# A helical minibinder on the acidic face of a DUF1844 protein

The surface covered by this binder belongs to a DUF1844 domain-containing protein from Mesoaciditogaceae. It is mostly helical and rich in glutamate, with hydrophobic side chains among the charges and loops at the margins. The 90-residue minibinder lays two helices across it. All structures and outcomes here come from computation, not from measurements of binding.

Target sequence: MMEEENKTDNSEEERSKIYLSPKELISLTFEIIEEKVWISMGLVSDTDGNLHRSKEDAKFLIDILLKMSEVMDQKFEKQEVLEIKNQLSNLQLNFVNQFKEQ

Starting binder: DEEELLEFRIRRFERIRKFIKFLKSIYEDIEEAKDDLRRRGIFESEGGKRLERRFERMLKVIKTLIKLLNMVAKRQARRIEDQIEEIARR

Computed backbone of the complex, before any changes:
Amino acid sequence: MMEEENKTDNSEEERSKIYLSPKELISLTFEIIEEKVWISMGLVSDTDGNLHRSKEDAKFLIDILLKMSEVMDQKFEKQEVLEIKNQLSNLQLNFVNQFKEQ
Amino acid sequence: DEEELLEFRIRRFERIRKFIKFLKSIYEDIEEAKDDLRRRGIFESEGGKRLERRFERMLKVIKTLIKLLNMVAKRQARRIEDQIEEIARR
């Protein structure tokens, strides 16, 4: 009985809940770029099921994330910044391990 | 502290899961609209076939984005699981 009335109002509320604030958009973007770093190091497959190993791509994306983190440090909460720095440290360690010889 | 980090990770995971669910609903709505147009014969003309290819491209793009976001969500979930497991070892 009451579910349809709630669901009707919920369609507009669901749209407002999809709003991404600038900080949320940047956080999501950071995570998406991080996933592409893992793919570019050849450690996970991309959405096409293929590996796309490229030292140049991985280095470029890590540099982007490093610069993003510098700005994020100023605006994000302490625990968010801590997590971002841990994620970057892991990426940098894996980058060195994956591309040692070159 | 560890509790605040876990709360952040869970909040971040729930946020991306909601976004993925929303994109899946959009995918289904577009797919239903395409099926309705097919049943009405709209795609039989040459212009209609071009329209059908546009629907298919749009669905492919959304599905690829959903796949990428699922990969991100899986990594976030793994970080949560690893943290819980580490706490349990202490």
């Amino acid at each position: 009985m009451m579910e349809e009335e709630n669901k009707t109002d919920n369609s507009e509320e669901e749209r407002s809940k999809i709003y991404l604030s600038p900080k949320e958009l940047i956080s999501l973007t950071f995570e998406i770029i991080e996933e592409k770093v893992w793919i570019s190091m050849g450690l996970v497959s991309d959405t096409d099921g293929n590996l796309h190993r490229s030292k140049e791509d991985a280095k470029f994306l890590i540099d982007i994330l490093l610069k993003m983190s510098e700005v994020m440090d100023q605006k994000f909460e302490k625990q968010e910044v801590l997590e971002i720095k841990n994620q970057l440290s892991n990426l940098q360690l894996n980058f060195v391990n994956q591309f040692k010889e070159q | 502290d560890e509790e605040e980090l876990l709360e952040f990770r869970i909040r971040r995971f729930e946020r991306i899961r909601k976004f993925i669910k929303f994109l899946k609903s959009i995918y289904e709505d577009i797919e239903e609209a395409k099926d309705d147009l097919r049943r009405r014969g709209i795609f039989e003309s040459e212009g209609g076939k071009r329209l059908e290819r546009r629907f298919e491209r749009m669905l492919k793009v959304i599905k690829t984005l959903i796949k990428l976001l699922n990969m991100v969500a899986k990594r976030q979930a793994r970080r949560i699981e690893d943290q819980i497991e580490e706490i349990a070892r202490r």

Each mutant is compared with the working design, the best so far, which is initially the starting binder. Replacements are always in the binder.

## The first helix and the glutamate ridge

The mutant R11W, I26N, D29V leaves predicted binding about the same. Binder R11 has no stable partner, whereas tryptophan lies against target K23, E24 and S27. N26 only grazes the target, and V29 makes no lasting contact. The added packing brings no net gain in this combination, so it is not kept.

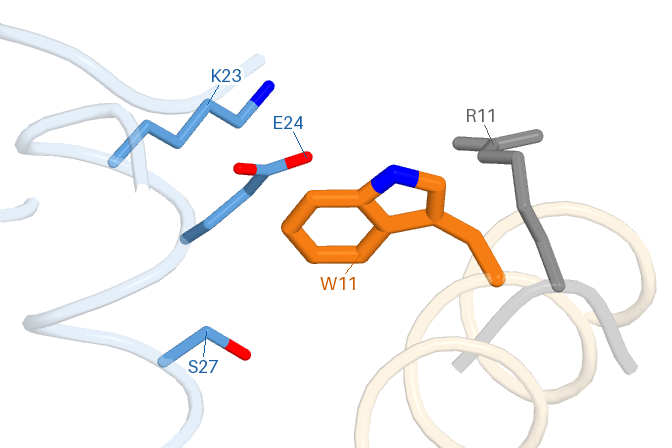
R11W beside target K23, E24 and S27, with the old side chain gray, the new one orange and target residues blue. Only one of the repeated predictions is pictured each time, with dashes for its possible hydrogen bonds; the text follows the consensus of the predictions, so the two can differ.

With R9A, R15L and L68I, predicted affinity decreases. Alanine loses the salt bridge to target E83. L15 gives up the one to E24 but packs against target E24 and L28, while I68 settles against target I32 and T47. Either lost charge pair could be responsible, and the replacements cannot be separated here.

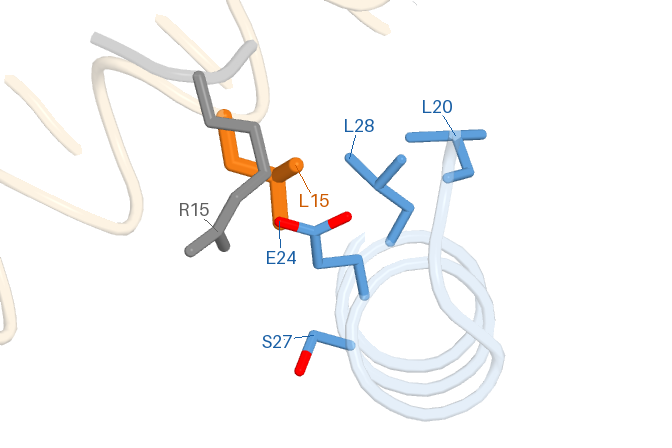
R15L with target L20, E24, S27 and L28.

R15H together with R79N is less likely to bind, by the model. Histidine trades the salt bridge to target E24 for a hydrogen bond. On the second helix, R79 bridges target E31 and E34 and rests against Q87; the short, neutral asparagine does none of this, a plausible source of the loss.

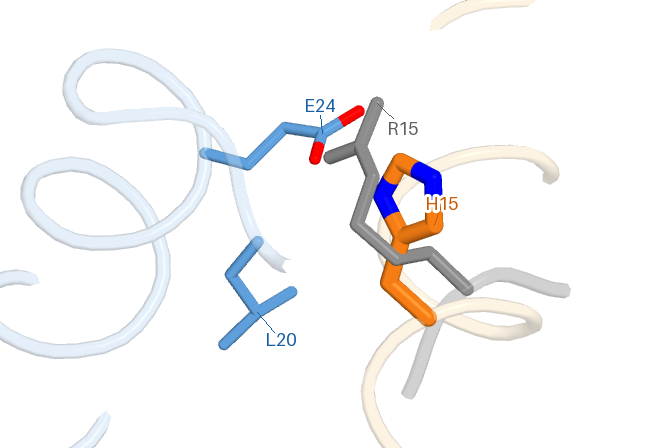
R15H with target L20 and E24.

The predicted effect of L68N, Q76K and R79T is negative. N68, like the leucine, only brushes the target. K76 gains a salt bridge to target E31, but T79 loses all the arginine's contacts, suggesting that a nearby charge may not substitute for R79.

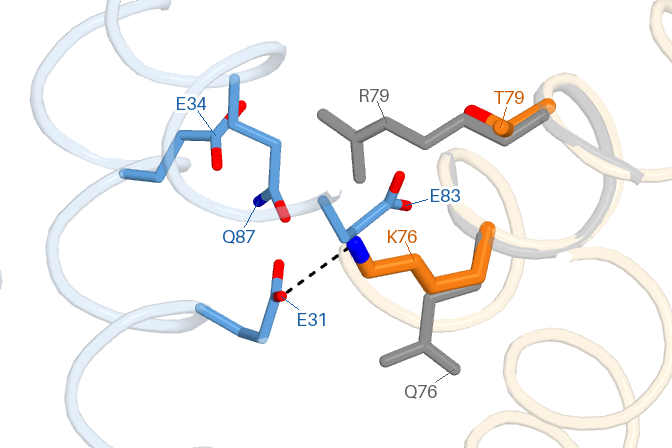
R79T and Q76K with target E31, E34, E83 and Q87.

For R9K, R11W and D29V, predicted binding is stronger, and this mutant becomes the working design. K9 preserves the salt bridge to target E83 and adds packing there. W11 again covers target K23, E24 and S27, and V29 remains without a partner. Since the first mutant shares these two replacements, either R9K helps or I26N masked a benefit.

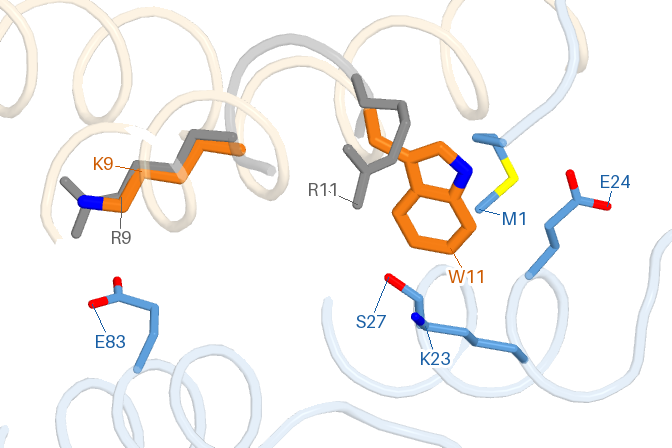
R11W and R9K with target M1, K23, E24, S27 and E83.

## Both helices across the central face

Predicted affinity decreases sharply with L5K, W11L and M71L. Binder L5 packs against target Q79 and E83, while lysine merely skims Q79. L11 loses the tryptophan's whole patch, and L71 keeps target E35 but lets go of I39. Packing thins in three places, and the losses may add up.

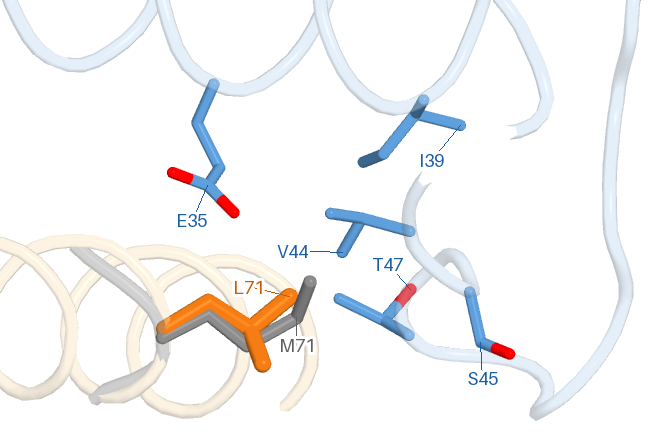
M71L with target E35, I39, V44, S45 and T47.

The pair R12Q and R79Y makes predicted binding much weaker. Q12 hydrogen-bonds to target S27 and E31, and Y79 to E34, but both arginines' salt bridges and contacts with Q87 disappear. Neutral hydrogen bonds appear to be a poor exchange for positive charge among these carboxylates.

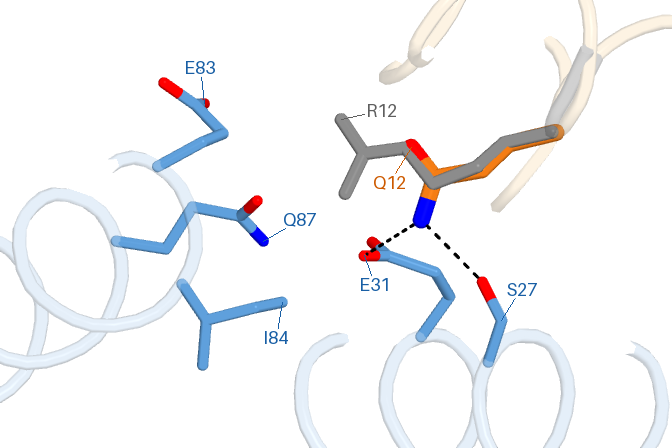
R12Q with target S27, E31, E83, I84 and Q87.

W11R, T64V and V72K give a mutant that is less likely to bind, by the model. R11 abandons the tryptophan's patch, and V64 loosens the contact with target T47. K72 forms salt bridges to target E31, E34 and E35 but lacks the valine's packing on I32. The binder shifts, and its F8 leaves target F76 and E80. Extra charge pairs seem unable to repay the lost fit.

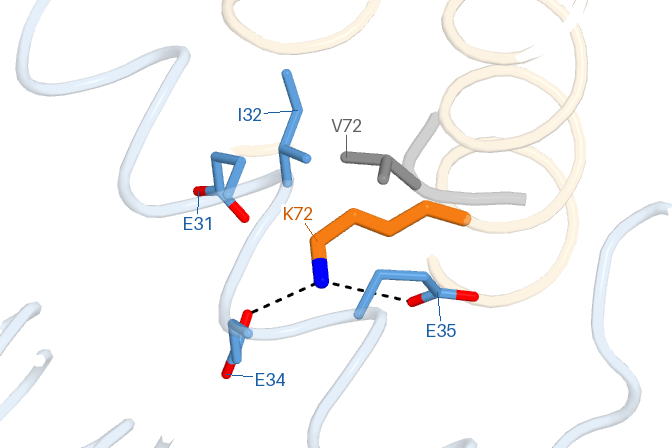
V72K with target E31, I32, E34 and E35.

The predicted effect of F8N with R75E is strongly negative, and the model cannot place this binder reliably. In the working design, F8 lies against target F76, E80 and E83, while R75 pairs with target E35 and leans on W38. Removing the ring or putting an acid beside E35 could each be damaging.

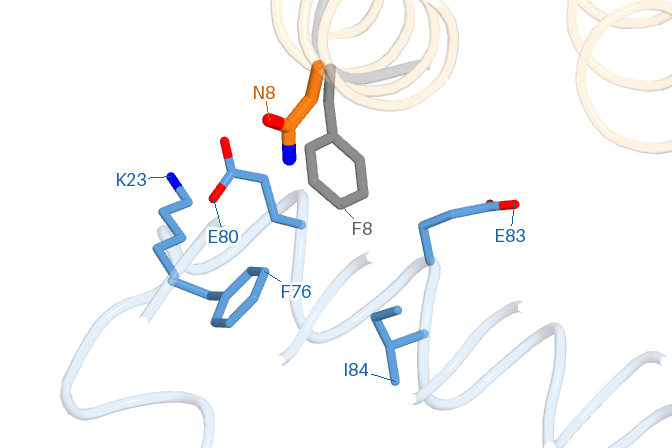
F8N, laid onto the working design's pose, with target K23, F76, E80, E83 and I84.

L68R alone weakens predicted binding. In the working design, leucine packs against target I32 and E35. Arginine instead pairs with target D46 and touches T47, but also comes close to the positive K36. Repulsion and lost packing probably outweigh the new salt bridge.

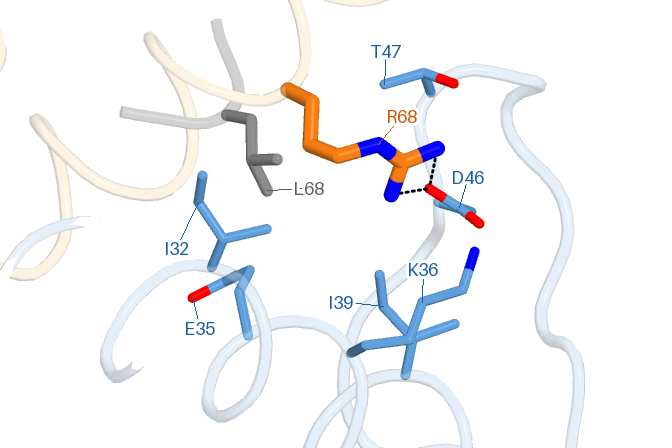
L68R with target I32, E35, K36, I39, D46 and T47.

## From the N-terminus to the ridge

With L5R and R12K, predicted affinity increases, and both enter the working design. R5 retains the leucine's packing on target Q79 and E83 and adds a salt bridge to E83, which the earlier lysine did not make. K12 keeps the arginine's links to target E31 and Q87 and also touches S27, while binder F8 gains target I84. Adding charge while preserving these contacts may explain the gain, though neither replacement is tested alone.

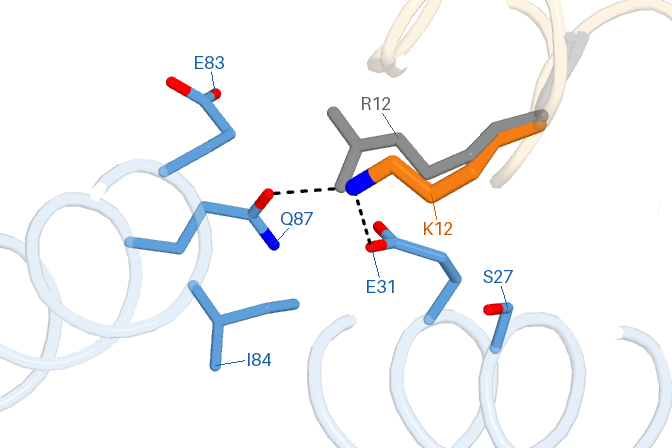
R12K with target S27, E31, E83, I84 and Q87.

R15L by itself is more likely to bind, by the model, and is carried forward. Leucine still packs against target E24 but forfeits the salt bridge, so the contacts do not explain the gain. The result suggests that R9A or L68I caused the earlier loss, although the background has since changed.

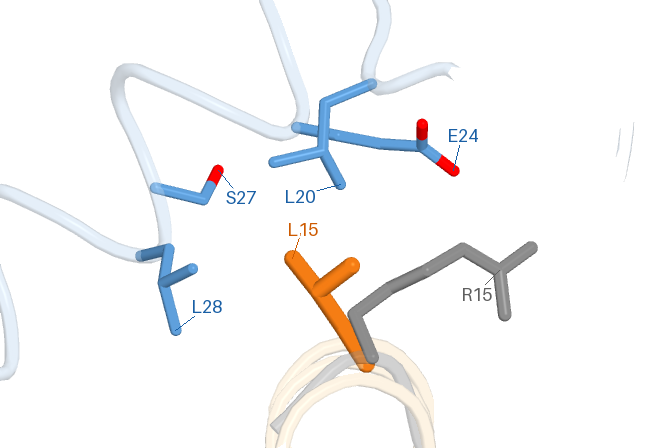
R15L with target L20, E24, S27 and L28.

D1N has no appreciable predicted effect and is not retained. The aspartate's packing against target Q79 gives way to a backbone hydrogen bond with the same residue, apparently an even trade.

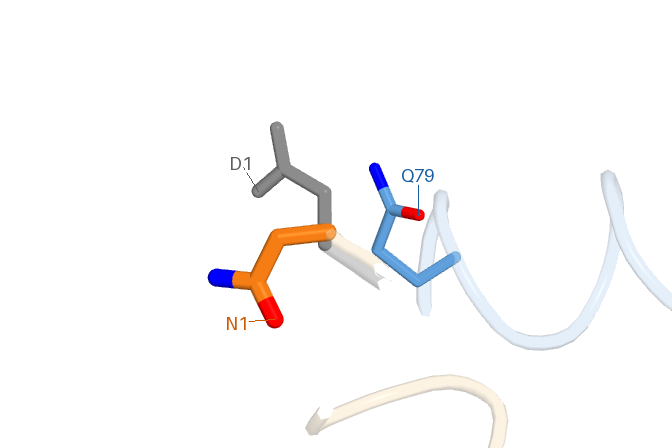
D1N with target Q79.

Predicted affinity holds steady with F19V. Phenylalanine rests on target L28, whereas valine only brushes I18, L20 and L28. A new salt bridge from binder K18 to target E24 may compensate, or the ring may contribute little. The working design keeps F19.

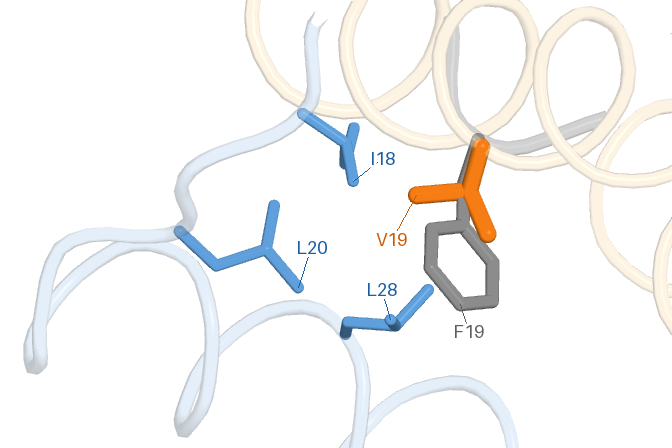
F19V with target I18, L20 and L28.

For R79P, predicted binding is weaker. The contacts with target E31, E34 and Q87 vanish, and binder R75 reaching toward E31 and E34 does not make up for them. Proline may also strain the helix, but every mutant lacking R79 fares worse, which points to the arginine itself.

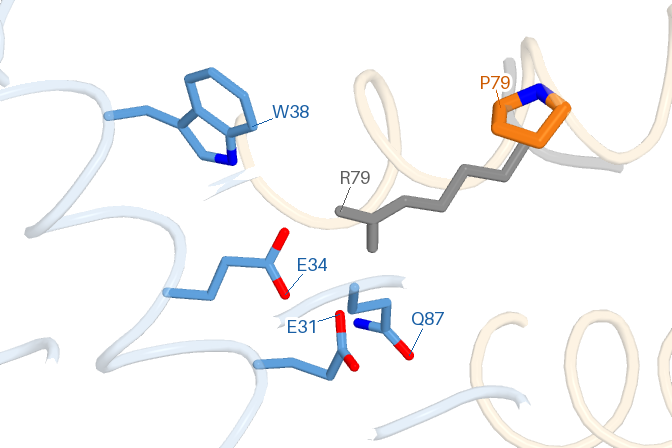
R79P with target E31, E34, W38 and Q87.

## Farther along the first helix

S25H with I62T leaves predicted binding essentially unchanged. Neither position holds a contact with the target before or after, and neither replacement is kept.

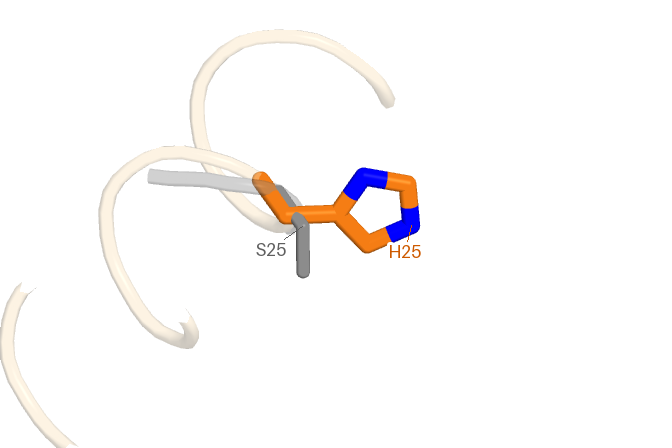
S25H, with no target residue close enough to draw.

The predicted effect of E31S is neutral. This is the binder's own E31, which, like the serine, has no lasting contact with the target. The glutamate stays.

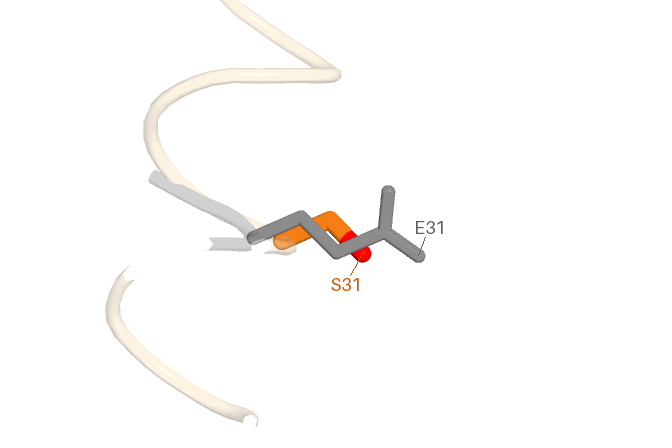
E31S, with no target residue nearby.

E32R makes little difference to predicted affinity and is also left out. Neither side chain engages the target, so the added positive charge probably lies too far from its glutamates to matter.

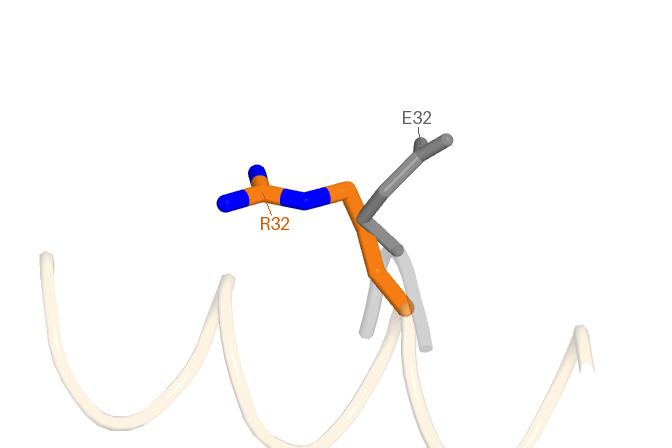
E32R, with no target residue in range.

Combined, D1N, S25H and E32R are about as likely to bind as the working design, by the model. N1 again makes a backbone hydrogen bond to target Q79, H25 grazes S16, and R32 finds no partner. The working design stands.

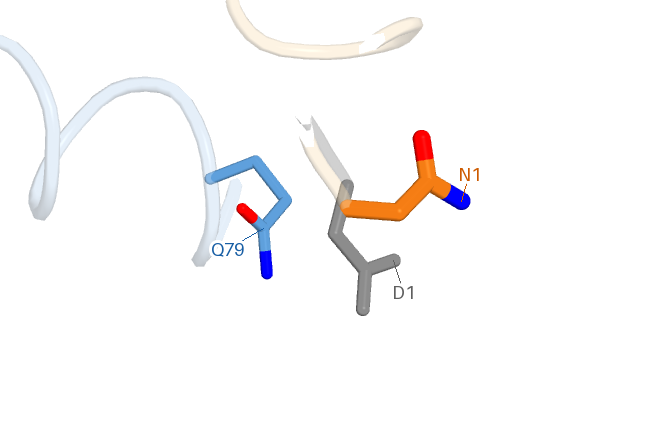
D1N beside target Q79.

## What this surface asks of a binder

The best design carries L5R, R9K, R11W, R12K, R15L and D29V. Its predicted binding is much stronger than that of the starting binder, and its interface is modelled with confidence.

Best design: DEEERLEFKIWKFELIRKFIKFLKSIYEVIEEAKDDLRRRGIFESEGGKRLERRFERMLKVIKTLIKLLNMVAKRQARRIEDQIEEIARR

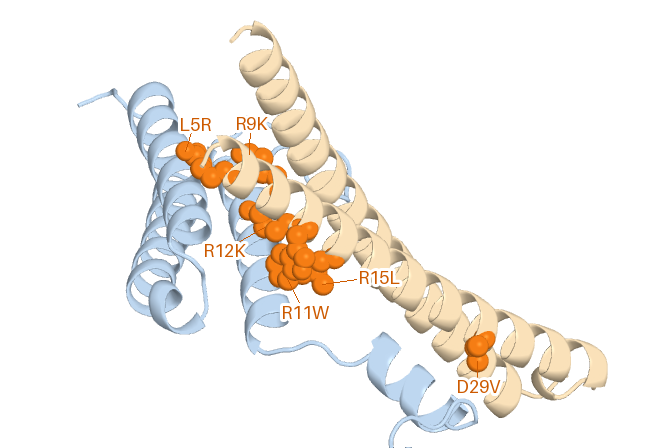
The whole complex, with the target pale blue, the binder pale orange and side chains that differ from the start as orange spheres.

The predictions favor long, positive side chains placed directly at the target's glutamates: binder R5 and K9 at E83, K12 at E31, R75 at E35, and R79 between E31 and E34. They also favor close packing between these charges, with binder F8 against target F76 and I84, W11 across K23, E24 and S27, and binder L68, M71 and V72 around target I32, E35 and I39. At binder position 15, leucine is preferred to arginine. Single replacements support L15, L68 and R79; the other preferences are inferred from contacts and combined changes.

The changes to avoid, by the model, are removing the charges facing target E31 and E34, shrinking the aromatic side chains at binder positions 8 and 11, and buying salt bridges at the cost of packing on target I32, especially near K36. Binder positions 1, 19, 25, 31, 32 and 62 tolerate the replacements tried but offer no predicted gain.